# A minibinder against a MarR family regulator

The starting design is a 67-residue minibinder that lays two helices and their connecting loop against a largely helical surface of its target, a MarR family winged helix-turn-helix transcriptional regulator from Corynebacterium. All structures and binding effects here are model predictions, and experiments might show otherwise.

Target sequence: MCNNPLVNTAENTTENAAATSAQPDDSPWLSSQQQQIWRLWLVVQASSNIALGRQLAADSDLSLADYEILVHLSEAPDQRWRIAALADEIQWDRSRMSHQINRMMKRGLISKEACTEDGRGYFAVLQPQGLEVLRAAAPGHAAKVKELFFARLAEREQEQLLGLLEKLASPYTTTD

Starting design: HRYTEEELRELDAYFYREFVRLMKAHGEVVSSDEEDAPERLEEVVEELEDYVRDLLSFIEAVKEQNQ

Predicted structure:
């Protein structure tokens, strides 16, 4: 089961009660400021998804889904992932992942290998053509990420954001 | 046009439901190899753009009522 912090944080106001000055009631709802932060979080996610998808479509034959899978494979130790584990990692259902893998195989970007260790399931395996396409697309995609997220932030603001995100991510990135 | 607390909660719930719906629709269309997928992608992107515009307007209206 996916742990989606956007759903969980929208309903939790415990820190609101502790963070606001001298507030007499112990509301379960977000404070005004927390609500504005949440709304802007949604804006940034939706807007960046649109812009990144458009950038890839304009600069390559890759969808955002193609790109994400290629990146995960390229960063994996043997440039392979168990398909079920990749679906869990990206938070896709297994049917959607299976269809995406088959489409990318038809384009020569990846291949599928049977898992020999347990005799069940398959690895998605990055092919040389897939790596070549990813390397061609990555500089433009990285430039778009910088434009969307970092160009409006001074270096000091980026350090502050990093610290804030580390705090928010810590329940999910600890060894558990 | 000043929002009550109840109206704010209802609008926030609406914007979150729409976020989930539209992001799911976008992901499905982006992964589609159906013949009409390019046209469907344009439609979903337009809906997402409208969503972002509406949510930004809501954000601004709330800031103004708190001044």
């Amino acid at each position: 089961m996916c742990n989606n912090p956007l759903v969980n944080t929208a309903e939790n106001t415990t820190e609101n009660a502790a963070a606001t000055s001298a507030q007499p009631d112990d509301s379960p709802w977000l404070s005004s400021q927390q609500q504005q932060i949440w709304r802007l979080w949604l804006v940034v996610q939706a807007s960046s998804n649109i812009a990144l998808g458009r950038q890839l479509a304009a600069d390559s034959d890759l969808s955002l889904a193609d790109y994400e899978i290629l990146v995960h494979l390229s960063e994996a130790p043997d440039q392979r992932w168990r398909i079920a584990a990749l679906a869990d990692e990206i938070q896709w259902d297994r049917s959607r992942m299976s269809h995406q893998i088959n489409r990318m195989m038809k384009r020569g970007l990846i291949s599928k290998e049977a898992c020999t260790e347990d005799g069940r399931g398959y690895f998605a395996v990055l092919q040389p053509q897939g790596l070549e396409v990813l390397r061609a697309a990555a500089p433009g995609h990285a430039a778009k990420v910088k434009e969307l997220f970092f160009a409006r932030l001074a270096e000091r603001e980026q350090e502050q954001l990093l610290g804030l995100l580390e705090k928010l991510a810590s329940p999910y990135t600890t060894t558990d | 046009h000043r929002y009550t607390e109840e109206e704010l909660r209802e609008l926030d719930a609406y914007f979150y439901r729409e976020f989930v719906r539209l992001m799911k629709a976008h992901g499905e269309v982006v992964s589609s190899d159906e013949e009409d997928a390019p046209e469907r992608l344009e439609e979903v992107v337009e809906e997402l753009e409208d969503y972002v515009r509406d949510l930004l307007s809501f954000i601004e209206a709330v800031k103004e009522q708190n001044q």

On binder helix 1, Y16, F19 and M23 cover a strip that includes target L42, Q45 and A46, while D12 forms a salt bridge with target R39. On helix 2, L48, L55, L56 and I59 lie along target I50, V43, L40 and R39, and E49 pairs with target R54. The loop sits by target R103. Each trial edits the best design so far, called the template.

## 1. V30N/Y51W

Provided V30N/Y51W is present, the binder's hold on the target is predicted to tighten. On helix 2, Y51 only grazes target L42, whereas the larger W51 rests against both L42 and A46. Near the end of helix 1, V30 trades faint contact with target S63 and A65 for a backbone hydrogen bond from N30 to target R103. Either the wider nonpolar cover or the new bond could help. Both edits enter the template.

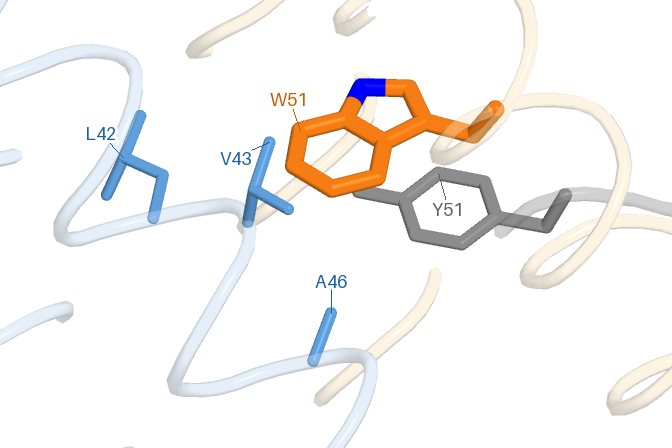
Y51W beside target L42, V43 and A46, with the old side chain in gray, the new one in orange and target residues in blue. Only one of the repeated predictions is pictured each time, with dashes for its possible hydrogen bonds; the text follows the consensus of the predictions, so the two can differ.

## 2. L48Q/L56M

The computed effect of L48Q/L56M is a large reduction in target engagement. In the template, these helix 2 leucines meet target I50 and V43, respectively. The edited binder cannot be placed reliably, so there are no new contacts to inspect. A polar glutamine facing isoleucine is a plausible cause, but this trial cannot separate the edits. Neither is kept.

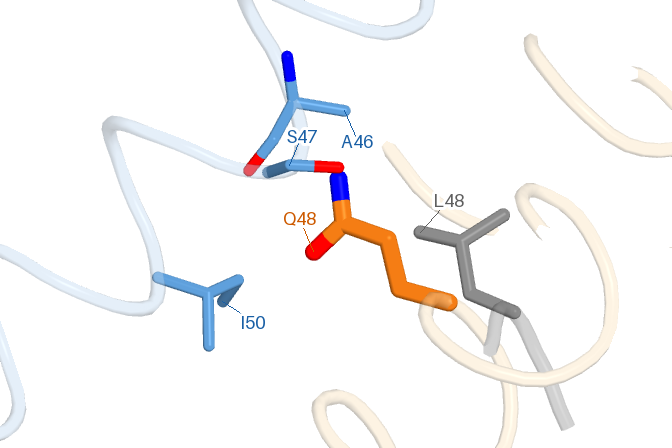
L48Q with target A46, S47 and I50.

## 3. H26N

At a first look, H26N seems to help predicted binding greatly. Both histidine and asparagine hydrogen-bond to target N49 from helix 1, so the bond's presence does not explain the gain. The differences lie farther along, where binder N30 now nestles against target S63 and binder S31 against target Q100. Perhaps the smaller side chain lets the end of the helix settle closer. H26N joins the template.

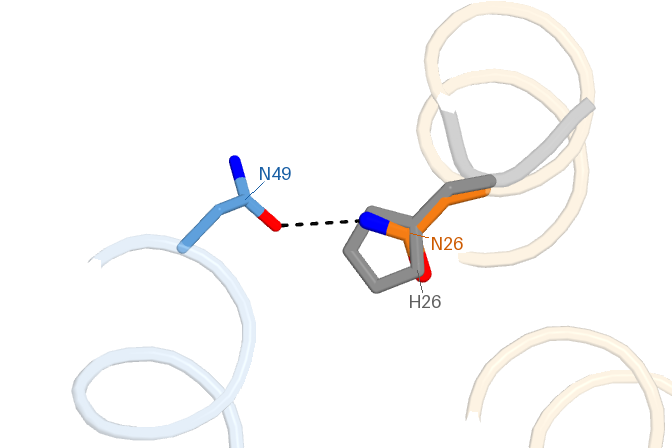
H26N with target N49.

## 4. D33Y

For D33Y, the predicted outcome is a loss of affinity. In the binder's loop, D33 lies against target R103 and forms a salt bridge with K106; tyrosine finds no lasting partner. Backbone hydrogen bonds from binder G27 and S32 to target R96 and R103 also disappear. A small acid appears to suit this basic patch better than a bulky neutral ring. D33 stays.

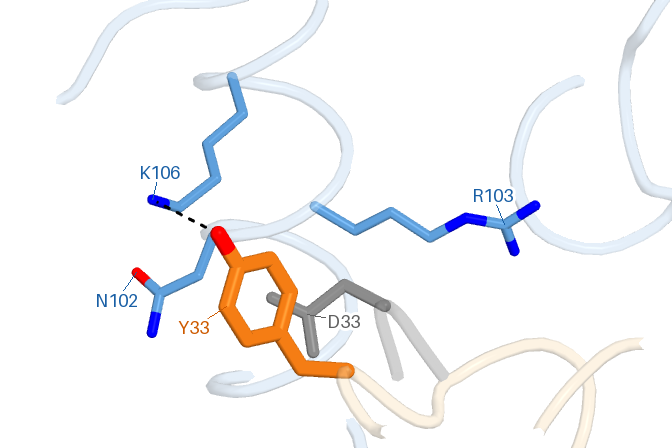
D33Y with target N102, R103 and K106.

## 5. N30T/S31Y

With N30T/S31Y present, the binder's hold is expected to loosen. Binder N30 touches target S63 and bonds to it through the backbone, whereas T30 makes its backbone bond to target R103. Binder S31 hydrogen-bonds to target R96 and Q100, while Y31 leans on R96 and H99 without those bonds. Losing the serine's close polar fit may be the cost, though threonine could contribute. The template is unchanged.

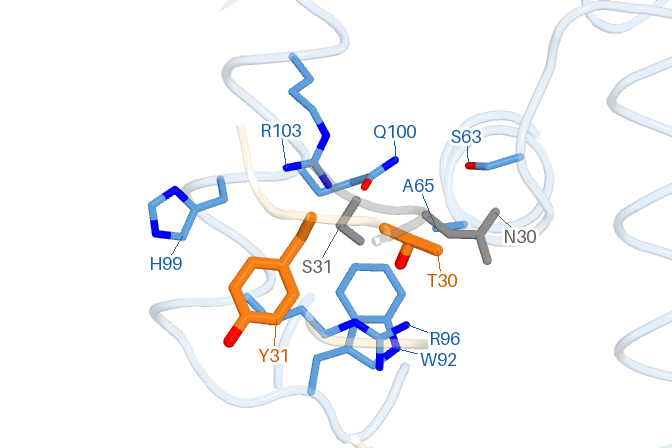
N30T/S31Y among target residues including S63, R96, H99, Q100 and R103.

## 6. V45Q

The modelled effect of V45Q is engagement comparable to the template's. On helix 2, V45 only skims target I50 and R54, and the longer glutamine reaches R54 with a hydrogen bond. Such a bond may gain little if it merely replaces bonds to water. The edit is not carried forward.

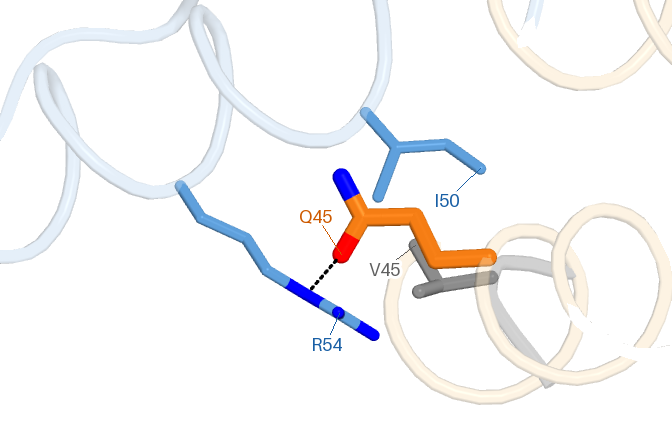
V45Q with target I50 and R54.

## 7. L56M

On a quick pass, L56M seems neutral for predicted binding. Methionine sits against target V43 as leucine does, and an added contact between binder Y16 and target N4 brings no clear benefit. This tolerance points to L48Q as the likelier cause of the loss in trial 2, although the template has since changed. L56 is retained.

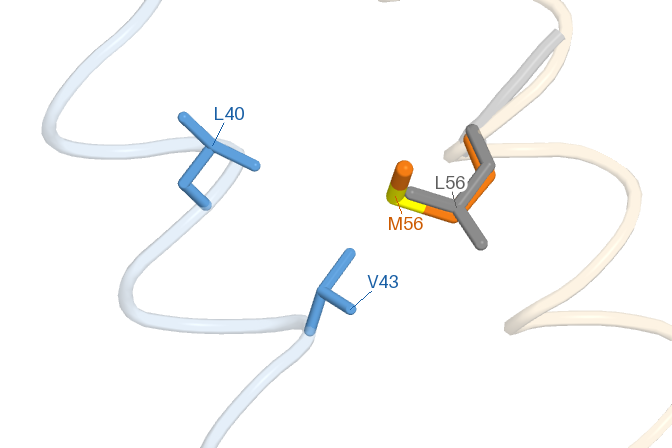
L56M with target L40 and V43.

## 8. G27D/W51F

The prediction for G27D/W51F is lower affinity. On helix 1, D27 replaces glycine's backbone hydrogen bond to target R96 with a salt bridge, but binder S31 loses its bond to R96 and its close fit against target Q100. Binder F51 keeps target A46 and gives up L42. The aspartate may compete with the serine for the arginine, the smaller ring may cover too little, or both. Neither edit is kept.

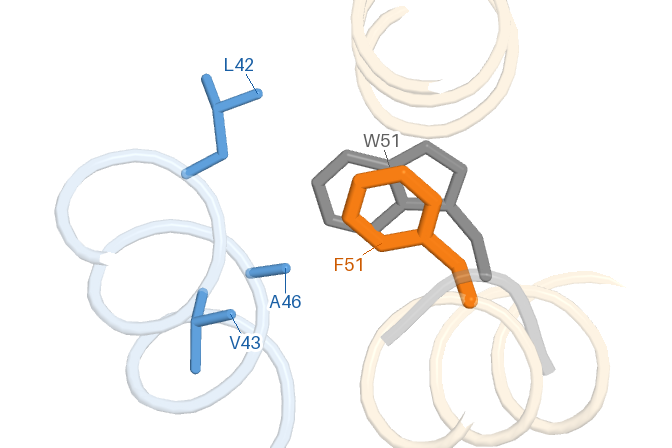
W51F with target L42, V43 and A46.

## 9. S31L/V45A

Provided S31L/V45A is present, the modelled hold loosens. Binder L31 touches target R96, but its side chain cannot make serine's hydrogen bonds to R96 and Q100. The backbone bonds from binder G27 and S32 are lost too. Binder A45, like valine, scarcely reaches target I50 and R54, so position 31 is the more likely source of the loss. The template stands.

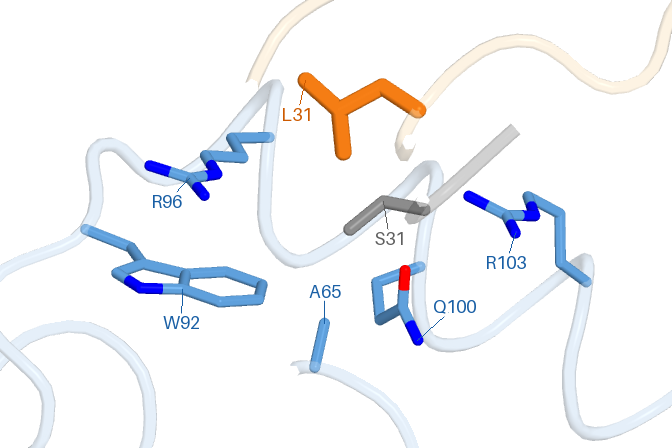
S31L among target residues including R96, Q100 and R103.

## 10. Y16I/L55W

The computed effect of Y16I/L55W is sharply reduced engagement. Binder Y16 rests on target L42, while the shorter I16 only brushes L42 and W38. Binder W55 keeps leucine's contacts with target R39 and V43 and adds a hydrogen bond to the R39 backbone. However, binder M23 loses target A46, and binder I59 and V62 lose their links to target Q36. Shrinking a residue on one helix while enlarging one on the other may shift how the pair sits. Both edits are dropped.

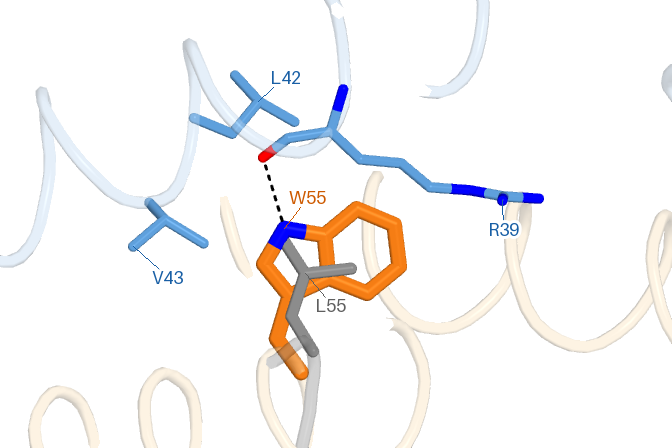
L55W with target R39, L42 and V43.

## 11. N26M/V62D

In brief, N26M/V62D seems to hurt predicted binding. Binder M26 lacks asparagine's hydrogen bond to target N49 and hardly meets that residue. Late in helix 2, D62 exchanges valine's contact with target Q36 for a salt bridge with R39. That arginine already has a partner in binder D12, so another acid may offer little. Either edit could be responsible, and neither is kept.

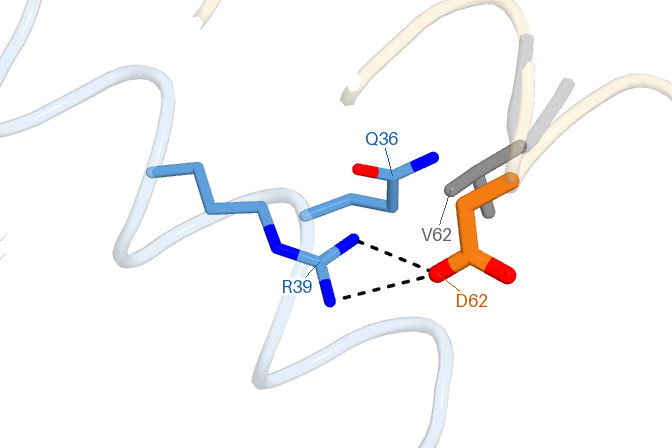
V62D with target Q36 and R39.

## 12. F58L

For F58L, the predicted outcome is essentially no change in affinity. The helix 2 phenylalanine lies along target R39, which leucine only grazes, while binder Y16 picks up target V7. The ring may contribute little, or the new contact may offset its loss. The template keeps F58.

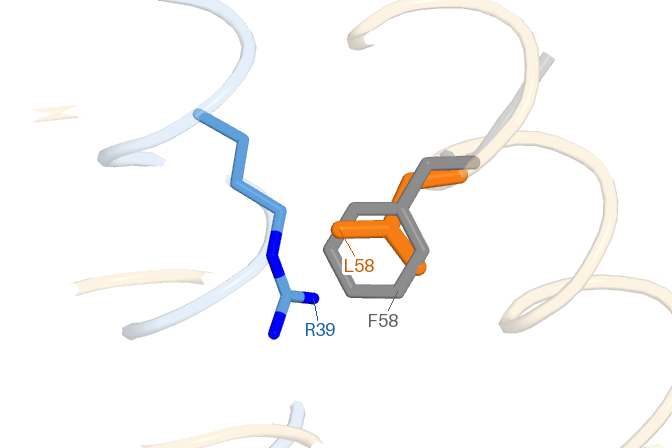
F58L with target R39.

## 13. S31L/L56V

With S31L/L56V in place, the binder's hold is predicted to weaken. Binder V56 still meets target V43. Binder L31 touches target R96 and Q100 but hydrogen-bonds to neither, and binder D33 loses its contacts with target R103 and K106. As in trial 9, nonpolar contact seems a poor substitute for the serine's bonds, though a cost from L56V cannot be excluded. Both edits are set aside.

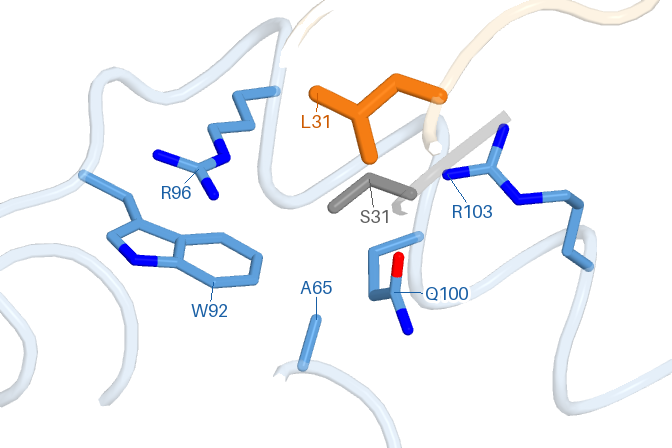
S31L with target A65, W92, R96, Q100 and R103.

## 14. G27W/S31L

The modelled effect of G27W/S31L is engagement far below the template's. Binder W27 leans on target R96 and binder L31 on target Q100, replacing the hydrogen bonds from both positions. Binder N30 also loses its snug contact with target S63, and binder S32 its backbone bond to target R103. Two bulky residues a helical turn apart probably crowd this polar site. Neither is carried forward.

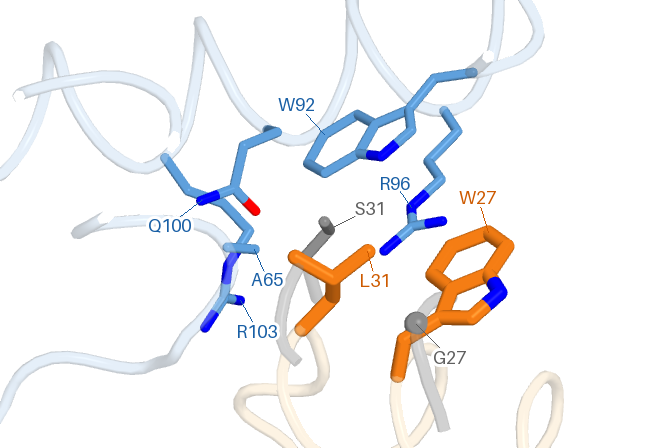
G27W/S31L among target residues including R96, Q100 and R103.

## 15. V29A/V45T

For V29A/V45T, the predicted outcome is a gain of affinity. Position 29 on helix 1 has no persistent target partner before or after. Binder T45 settles against target I50, which the similarly shaped valine only skims. Elsewhere, binder N30 gains a hydrogen bond to the backbone of target L64, and binder D33 gains one to target H99. Binder N26 loses its bond to target N49, and D33 its salt bridge to target K106, so neither interaction appears indispensable. The binder may have reseated, but neither edit can be credited alone. Both are kept.

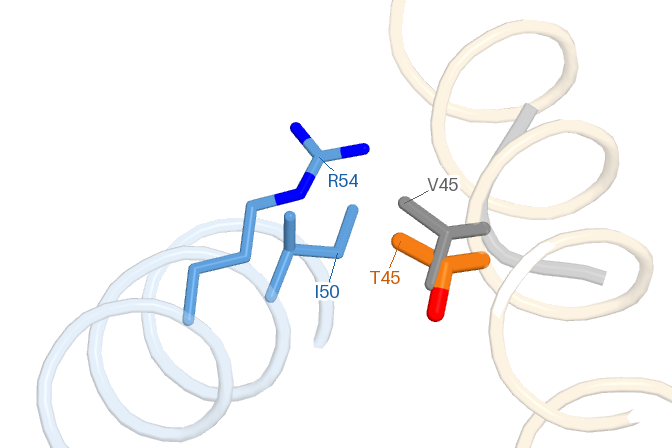
V45T with target I50 and R54.

## The resulting design

The best design comes from trial 15 and carries H26N/V29A/V30N/V45T/Y51W. It is predicted to bind far better than the starting design, with a confidently modelled interface.

Final sequence: HRYTEEELRELDAYFYREFVRLMKANGEANSSDEEDAPERLEEVTEELEDWVRDLLSFIEAVKEQNQ

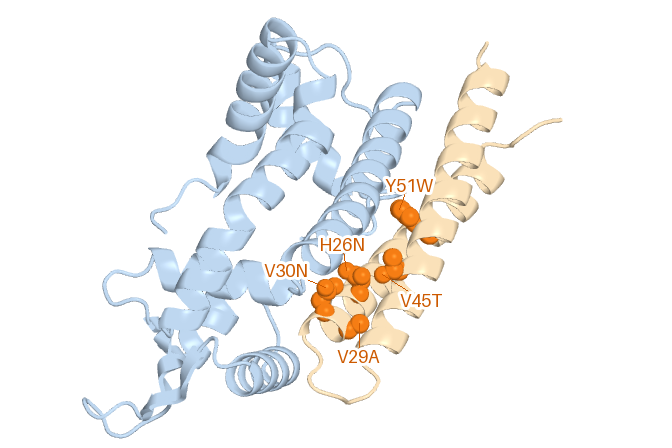
The whole final complex, with the target in pale blue, the binder in pale orange and side chains that differ from the start as orange spheres.

## What this target wants from a binder

The predictions favor nonpolar cover along the target helix running from R39 to I50, supplied by binder Y16, F19, M23, L48, W51, V52, L55, L56 and I59. Binder acids D12 and E49 flank it, pairing with target R39 and R54. Methionine at binder position 56 and leucine at 58 are tolerated, while W51 and T45 each belong to a favorable pair of edits.

Where helix 1 turns into the loop, the predictions favor small or compact polar residues. Binder N26 gives the clearest individual gain. Binder G27 and S31 bond to target R96, with S31 also engaging Q100. Binder N30 meets target S63 and L64, and binder D33 faces the basic stretch from target H99 to K106.

The predictions disfavor tyrosine at binder position 33 and every tested design with a bulky residue at 31, especially alongside tryptophan at 27. With less certainty about the individual edits, they also argue against glutamine at 48 and the pairs Y16I/L55W, G27D/W51F and N26M/V62D. An added hydrogen bond or salt bridge does not by itself raise predicted affinity, so it should be weighed against the contacts lost around it.